# Reading a Charged Strand Surface: A Nanobody Against a DUF2541 Protein

## A tryptophan among charges

The most distinctive residue of this site is a tryptophan, a broad aromatic surface set among charged neighbours. It belongs to a bacterial protein of the DUF2541 family, and the binder is a nanobody, which reaches its target mainly through three loops, CDR1 to CDR3. Every structure and every change in binding described here is computed, not measured in a lab.

Target sequence: MRAILAALVLLTLPTADWELLGTRRVSFTLDHDAIIVGAHEGGFTAIKIEVAGGNLEMYNIKVTFGNGQSFSPETRIEFRQGSWSRTIDLPGPVRIVRRVDFWYRSRLRPVRGAATVRLFGRK

Starting nanobody: QVQLVESGGGLVQAGGSLRLSCAASGYTFSIYKVGWFRQAPGKEREGVAAMFNEIGLTLYADSVKGRFTISRDKGKNTVYLQMDSLKPEDTATYYCAADLSRYSDEPWDQWGQGTQVTVSS

Here is the predicted structure of the unmutated complex.
Amino acid sequence: MRAILAALVLLTLPTADWELLGTRRVSFTLDHDAIIVGAHEGGFTAIKIEVAGGNLEMYNIKVTFGNGQSFSPETRIEFRQGSWSRTIDLPGPVRIVRRVDFWYRSRLRPVRGAATVRLFGRK
Amino acid sequence: QVQLVESGGGLVQAGGSLRLSCAASGYTFSIYKVGWFRQAPGKEREGVAAMFNEIGLTLYADSVKGRFTISRDKGKNTVYLQMDSLKPEDTATYYCAADLSRYSDEPWDQWGQGTQVTVSS
């Protein structure tokens, strides 16, 4: 008999919160889109991307920071509906995120409709 | 103001080749992306090829990859679609499209009138 004390450990989980930074409805085919991040308090150390409502392949992602510098992770990400990217760490300790650009191709034949791309940040 | 004019369409037998041209006129100094789309009767418009100048990326639809090549003439503001190994399924109206604003909210805000490509068996 033991170890119900392990359940108490779960109550001390880290408070690393993922904050929704923006949403973008995307076209079906070959395109480039951006999520413009509104004003937020503080900066972020990482981002994550969710795609819902469709399947996308992202060839390039570019993150533009508050100081105008940019960062492009070396990633090509195939999203099925409802899937998430891995965590994308941002260079430096804390960064204001102004926008995220992405270049993509739809993997499905065009049925008129929208995939939704959601950008999340972690402090 | 930009105008896009496609040319080079026509009738060709399967296995043949065509080269489409898209001439851009007007104030075209900063075309950030340009592409070719097609629409067959009764079907939705689909992207065929795109060139994204900011990052030097070229993308193709799976159905044309390896057969079609998008390119640009730096001196003439002309974009081409070289179409090789054509199939009857490539029959469609082909449209050139561009976006002149790096920060445009909407993709593909400039469109040509289209040029017909017909591939016979």

Numbering runs sequentially along each chain, so it differs from standard antibody schemes. The tryptophan is the target's W103. Near it lie acidic D31, D33 and D101, and basic R24, K62, R99 and R105. In the starting model, CDR2 covers W103 with F52, I55 and L57, while E54 pairs with K62. K33 of CDR1 pairs with D31, and CDR3 lies along the strand holding D31 and D33.

## The acidic strand, under CDR3 and CDR2

What if CDR3 changes at two places, S104→T and P107→R? S104 has no steady contact with the target, and P107 only grazes D31 and D33. The pair is predicted to be advantageous and becomes the new parent. R107 now forms a salt bridge with D33, despite lying near the like-charged R24, while T104 still has no steady contact. A positive charge beside acidic residues plausibly helps, though the two substitutions are not separated.

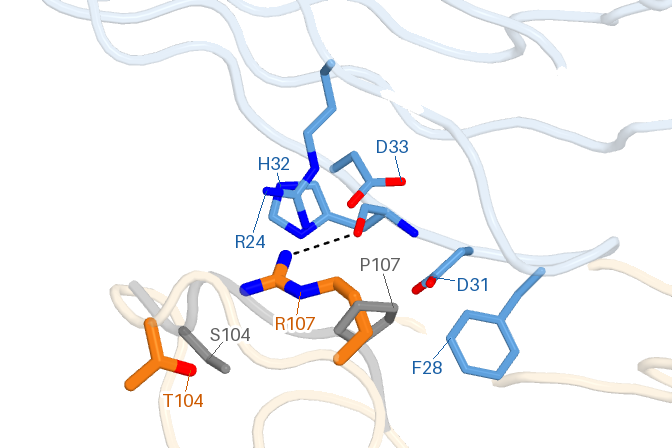
P107→R and S104→T, with the old side chains in gray, the new ones in orange and the target's R24, F28, D31, H32 and D33 in blue. The close-ups each come from a single predicted structure, whose polar contacts are dashed; the discussion ignores those that don't recur across predictions.

Can F52 in CDR2 take on a hydroxyl? F52 packs against the target's D31, H32 and W103, and F52→Y keeps the ring while adding a polar group. The substitution is predicted to be severely damaging, so the parent stays. The model offers no dependable pose from which to read new contacts. Perhaps this packed spot has no good place for the extra polar group.

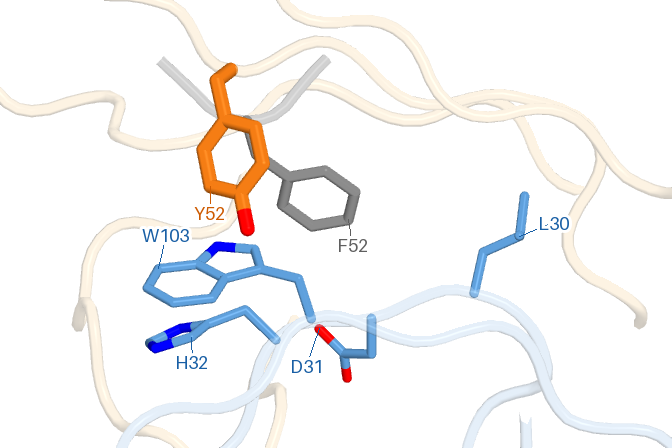
F52→Y laid onto the earlier design's pose, with the target's L30, D31, H32 and W103.

Does CDR3 need the full bulk of W108? It packs on the target's F28 and D31 and hydrogen-bonds to D31; the design tests W108→Y. The substitution is predicted to be tolerated, scoring about level with the parent, and is not carried forward. Y108 keeps the packing but hydrogen-bonds to the backbone of L30 instead. Both side chains are aromatic and can hydrogen-bond, which may be why they are interchangeable here.

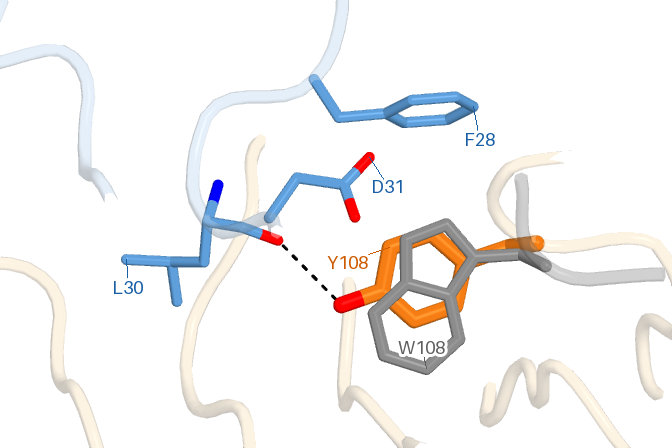
W108→Y, with the target's F28, L30 and D31.

What happens when three loops change together, through K33→N, I55→V and D105→A? K33 pairs with the target's D31, I55 packs on N60 and W103, and D105 pairs with R24. This design ranks far worse than the parent and is dropped. No reliable pose emerges. Losing two charged partners may contribute, but the three effects cannot be told apart.

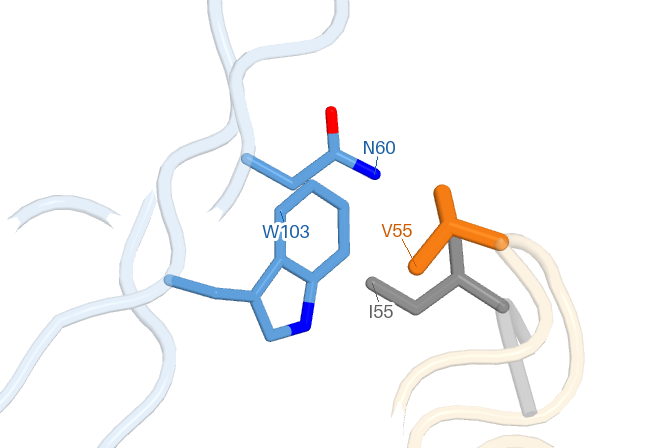
I55→V, with the target's N60 and W103.

If a hydroxyl is one way to alter F52, what about removing the ring? Here F52→L, at the residue that packs on D31, H32 and W103, comes with R107→K, at the residue that bridges to D33. Computed binding goes down sharply, and the parent stands. Again there is no trustworthy pose. Leucine is greasy but lacks the flat aromatic face, a possible reason for the drop, although the lysine's share is unknown.

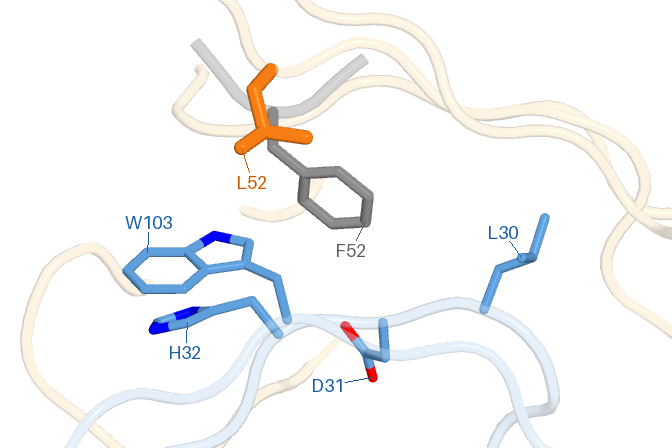
F52→L laid onto the earlier design's pose, with the target's L30, D31, H32 and W103.

## H32 and the middle of CDR3

Could a residue with no steady target contact still matter? E106 is one, and E106→R reverses its charge. The predicted effect is positive, and R106 joins the parent. The arginine packs on the target's H32 but also sits near the like-charged R99. The added packing is a plausible benefit, though these contacts give only a partial explanation.

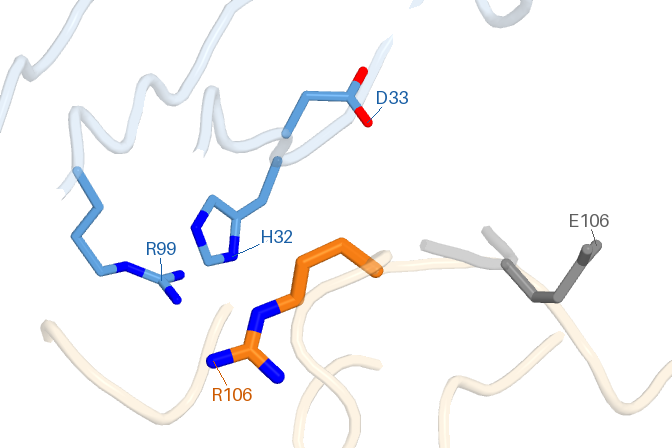
E106→R, with the old binder laid onto the new pose and the target's H32, D33 and R99.

How much reshaping can CDR2 absorb at once? The next design combines F52→Y, E54→L and L57→F. In the parent, F52 packs on D31, H32 and W103, E54 forms a salt bridge with K62 despite nearby D101, and L57 packs on W103. The combination scores far below the parent and is not kept. No pose is dependable. F52→Y was severely damaging by itself, so it may account for much of this; the other two cannot be judged here.

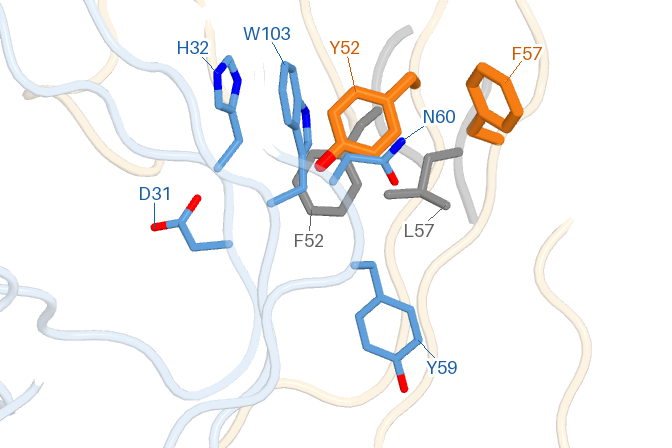
F52→Y and L57→F laid onto the earlier design's pose, with the target's D31, H32, Y59, N60 and W103.

What if W108→Y returns in new company, with D99→S and Y103→D? W108 still packs on F28 and D31 and hydrogen-bonds to D31, while D99 and Y103 have no steady target contact. This design ranks better, and all three substitutions are carried forward. Y108 packs on D31 and hydrogen-bonds to the backbone of L30; S99 and D103 remain without steady contacts. Elsewhere, E54 gains packing on W103, but R106 loses its packing on H32. The contacts do not clearly explain the gain.

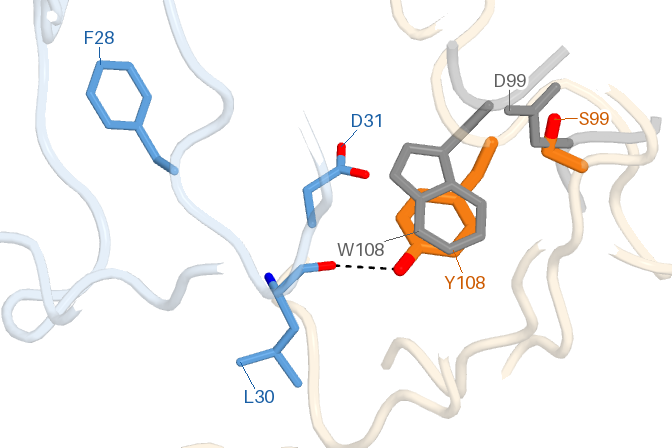
W108→Y and D99→S, with the target's F28, L30 and D31.

## R24 and its CDR3 partners

T104 has by now settled into the interface. Its backbone and its side chain both hydrogen-bond to the target's R24, and it packs on H32 and D33. Would a larger ring, T104→H, do as well? The substitution is predicted to be damaging, and the parent is retained. H104 keeps the backbone hydrogen bond but loses the side-chain one, and its packing moves to A34. The bulkier ring probably fits less well where the small threonine sat.

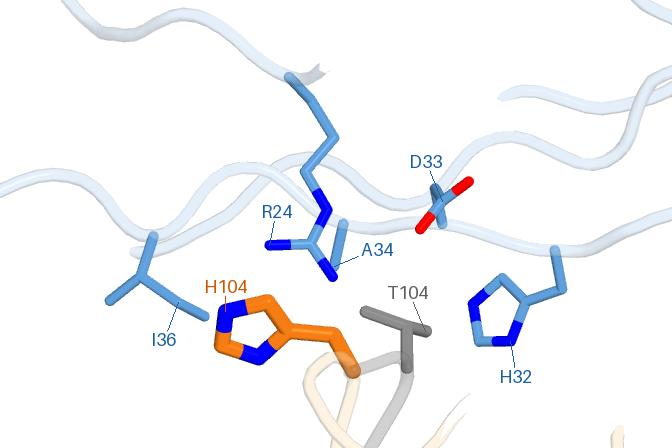
T104→H, with the target's R24, H32, D33, A34 and I36.

Can gentler swaps work together? R102→K, T104→S and Y108→W are tried as a set. R102 pairs with the target's D101 while lying near K62 and R99; T104 holds R24 and packs on H32 and D33; Y108 packs on D31 and hydrogen-bonds to the L30 backbone. Computed binding goes down, and none is adopted. K102 loses the D101 salt bridge but stays near both positive residues. S104 keeps its bonds to R24 and adds one to D33, yet no longer packs on H32. W108 packs on D31 and bonds to it. The lost salt bridge is a reasonable suspect, not a proven one.

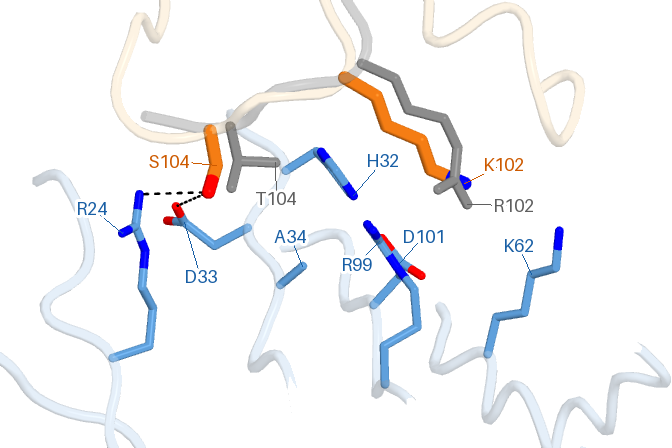
T104→S and R102→K, with the target's R24, H32, D33, A34, K62, R99 and D101.

Does a longer acid suit position 105? D105→E keeps the charge that pairs with the target's R24, but it arrives with T104→S, at the residue that also holds R24, and F52→Y, at the one packed on D31, H32 and W103. The design ranks far worse, leaving the parent in place. It yields no dependable pose. F52→Y alone already had a large negative effect, so this says little about glutamate.

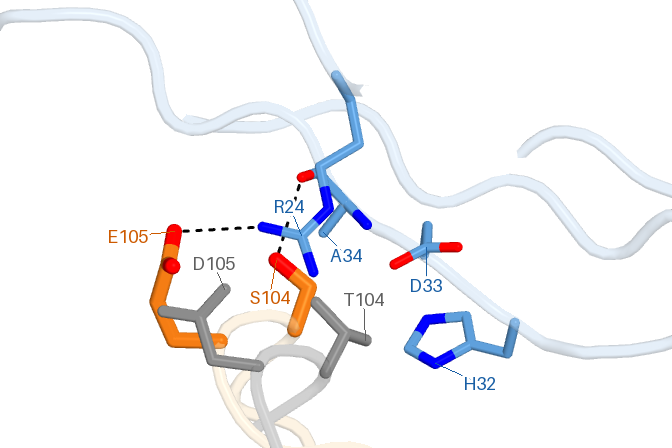
T104→S and D105→E, with the target's R24, H32, D33 and A34.

What if positions 104 and 107 go back to their starting residues, through T104→S and R107→P? T104 still holds R24 and packs on H32 and D33. R107 now bridges to both D31 and D33 and hydrogen-bonds to the backbone of R25, though R24 is close. The predicted effect is negative, and the parent remains. S104 only brushes R24, and P107 packs on F28 and D31 without any salt bridge. Binder residue D103 does gain a salt bridge with R99. Losing the positive charge beside the two acids is a likely cause, but serine may contribute.

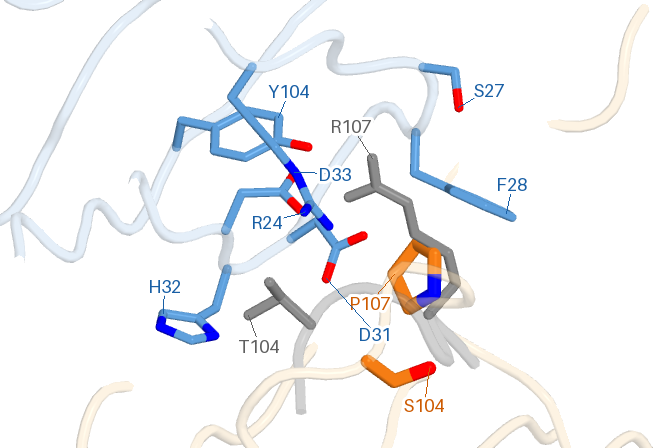
R107→P and T104→S, with the target's R24, S27, F28, D31, H32, D33 and Y104.

## The acidic pair, K62 and W103

Could position 107 carry a negative charge instead? R107→E replaces the arginine that bridges to D31 and D33, while E54→Y replaces the glutamate that pairs with K62 and packs on W103. The design scores far below the parent and is rejected. E107 packs on F28, and Y54 finds no steady contact. Both substitutions remove salt bridges, and E107 puts a negative charge near acidic residues; their separate costs are unknown.

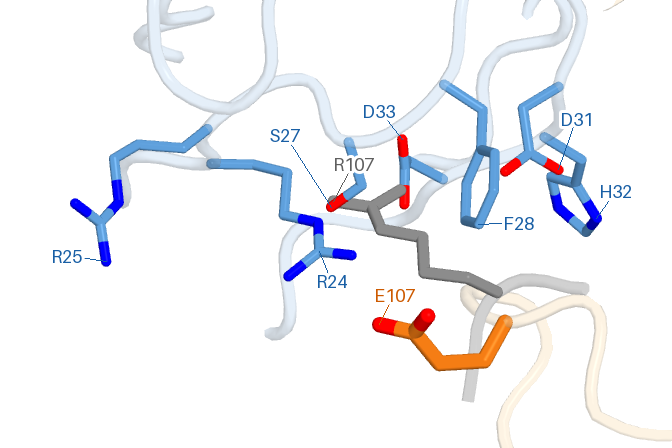
R107→E, with the target's R24, R25, S27, F28, D31, H32 and D33.

Might an aromatic ring replace the charge at 107? R107→Y removes the bridges to D31 and D33, and I55→L alters the side chain packed on N60 and W103. Predicted binding drops heavily, and the parent holds. Y107 packs on S27 instead, while L55 keeps W103 but loses N60. An uncharged tyrosine cannot replace the salt bridges, which may explain part of the loss.

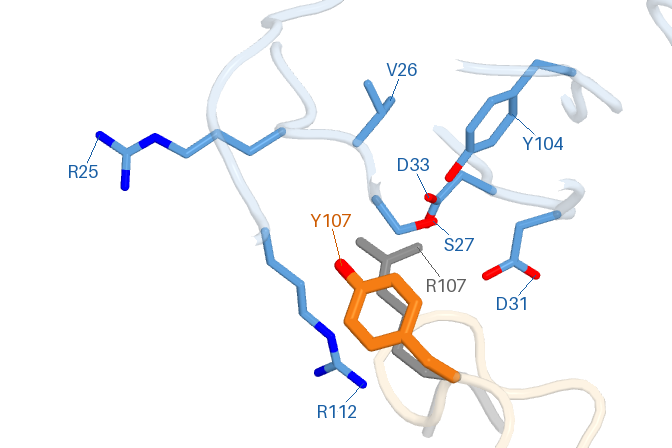
R107→Y, with the target's R25, V26, S27, D31, D33, Y104 and R112.

Finally, would a ring at position 57 strengthen the cover over W103? L57 packs on the target's Y59 and W103, and L57→F is tested alone. It ranks worse than the parent and is not kept. F57 still packs on Y59 but loses W103. The larger, stiffer side chain may simply fit this spot less well.

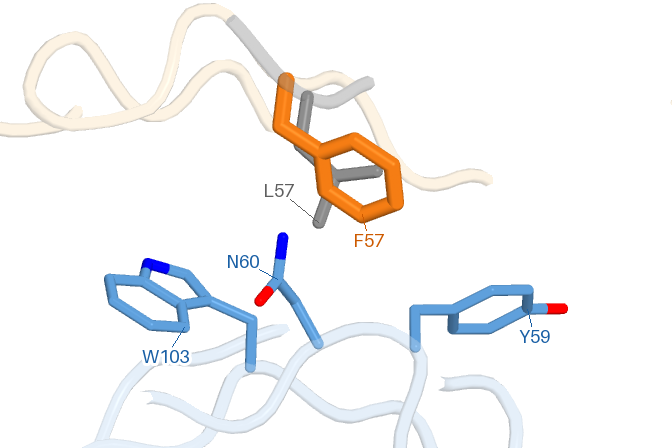
L57→F, with the target's Y59, N60 and W103.

The best design overall is therefore the parent that entered this last comparison. It carries D99→S, Y103→D, S104→T, E106→R, P107→R and W108→Y, and is predicted to bind far better than the start, with moderate confidence in its modelled interface.

Final nanobody: QVQLVESGGGLVQAGGSLRLSCAASGYTFSIYKVGWFRQAPGKEREGVAAMFNEIGLTLYADSVKGRFTISRDKGKNTVYLQMDSLKPEDTATYYCAASLSRDTDRRYDQWGQGTQVTVSS

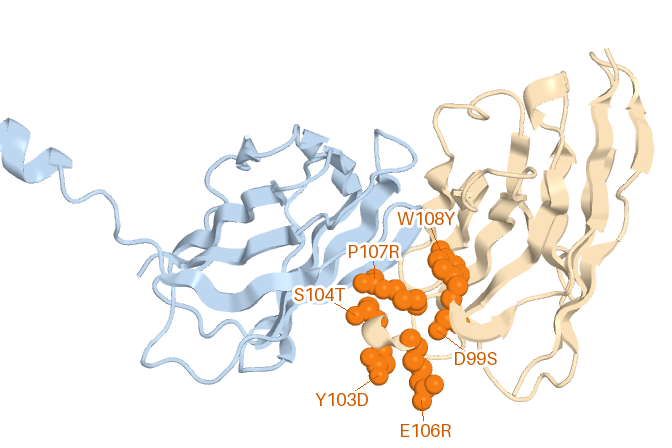
The whole final complex, with the target in pale blue, the binder in pale orange and the side chains that differ from the start as orange spheres.

## What this target wants from a binder

Over W103, the predictions favor a snug, nonpolar CDR2. Position 52 wants phenylalanine: tyrosine alone is severely damaging, and leucine fared badly in its one combination. Position 57 favors leucine over phenylalanine. Isoleucine at 55 looks worth keeping, though valine and leucine were tried only alongside other changes.

Around that patch, the predictions favor matching charges. Arginine at 107 suits D31 and D33; proline, glutamate, tyrosine and even lysine all appeared in losing designs, but never alone. K33 opposite D31, E54 opposite K62, D105 opposite R24 and R102 opposite D101 follow the same logic, with the same doubt about their individual weight.

In the rest of CDR3, threonine at 104 is favored over histidine, while serine is less certain because it always came with partners. Arginine at 106 helped by itself, though its packing on H32 did not persist. Position 108 accepts tyrosine or tryptophan, and the separate roles of S99 and D103 remain open.

What to avoid, then, is a hydroxyl on the ring at 52, extra bulk at 57 or 104, and, more tentatively, the loss or reversal of charge where the binder meets a charged partner.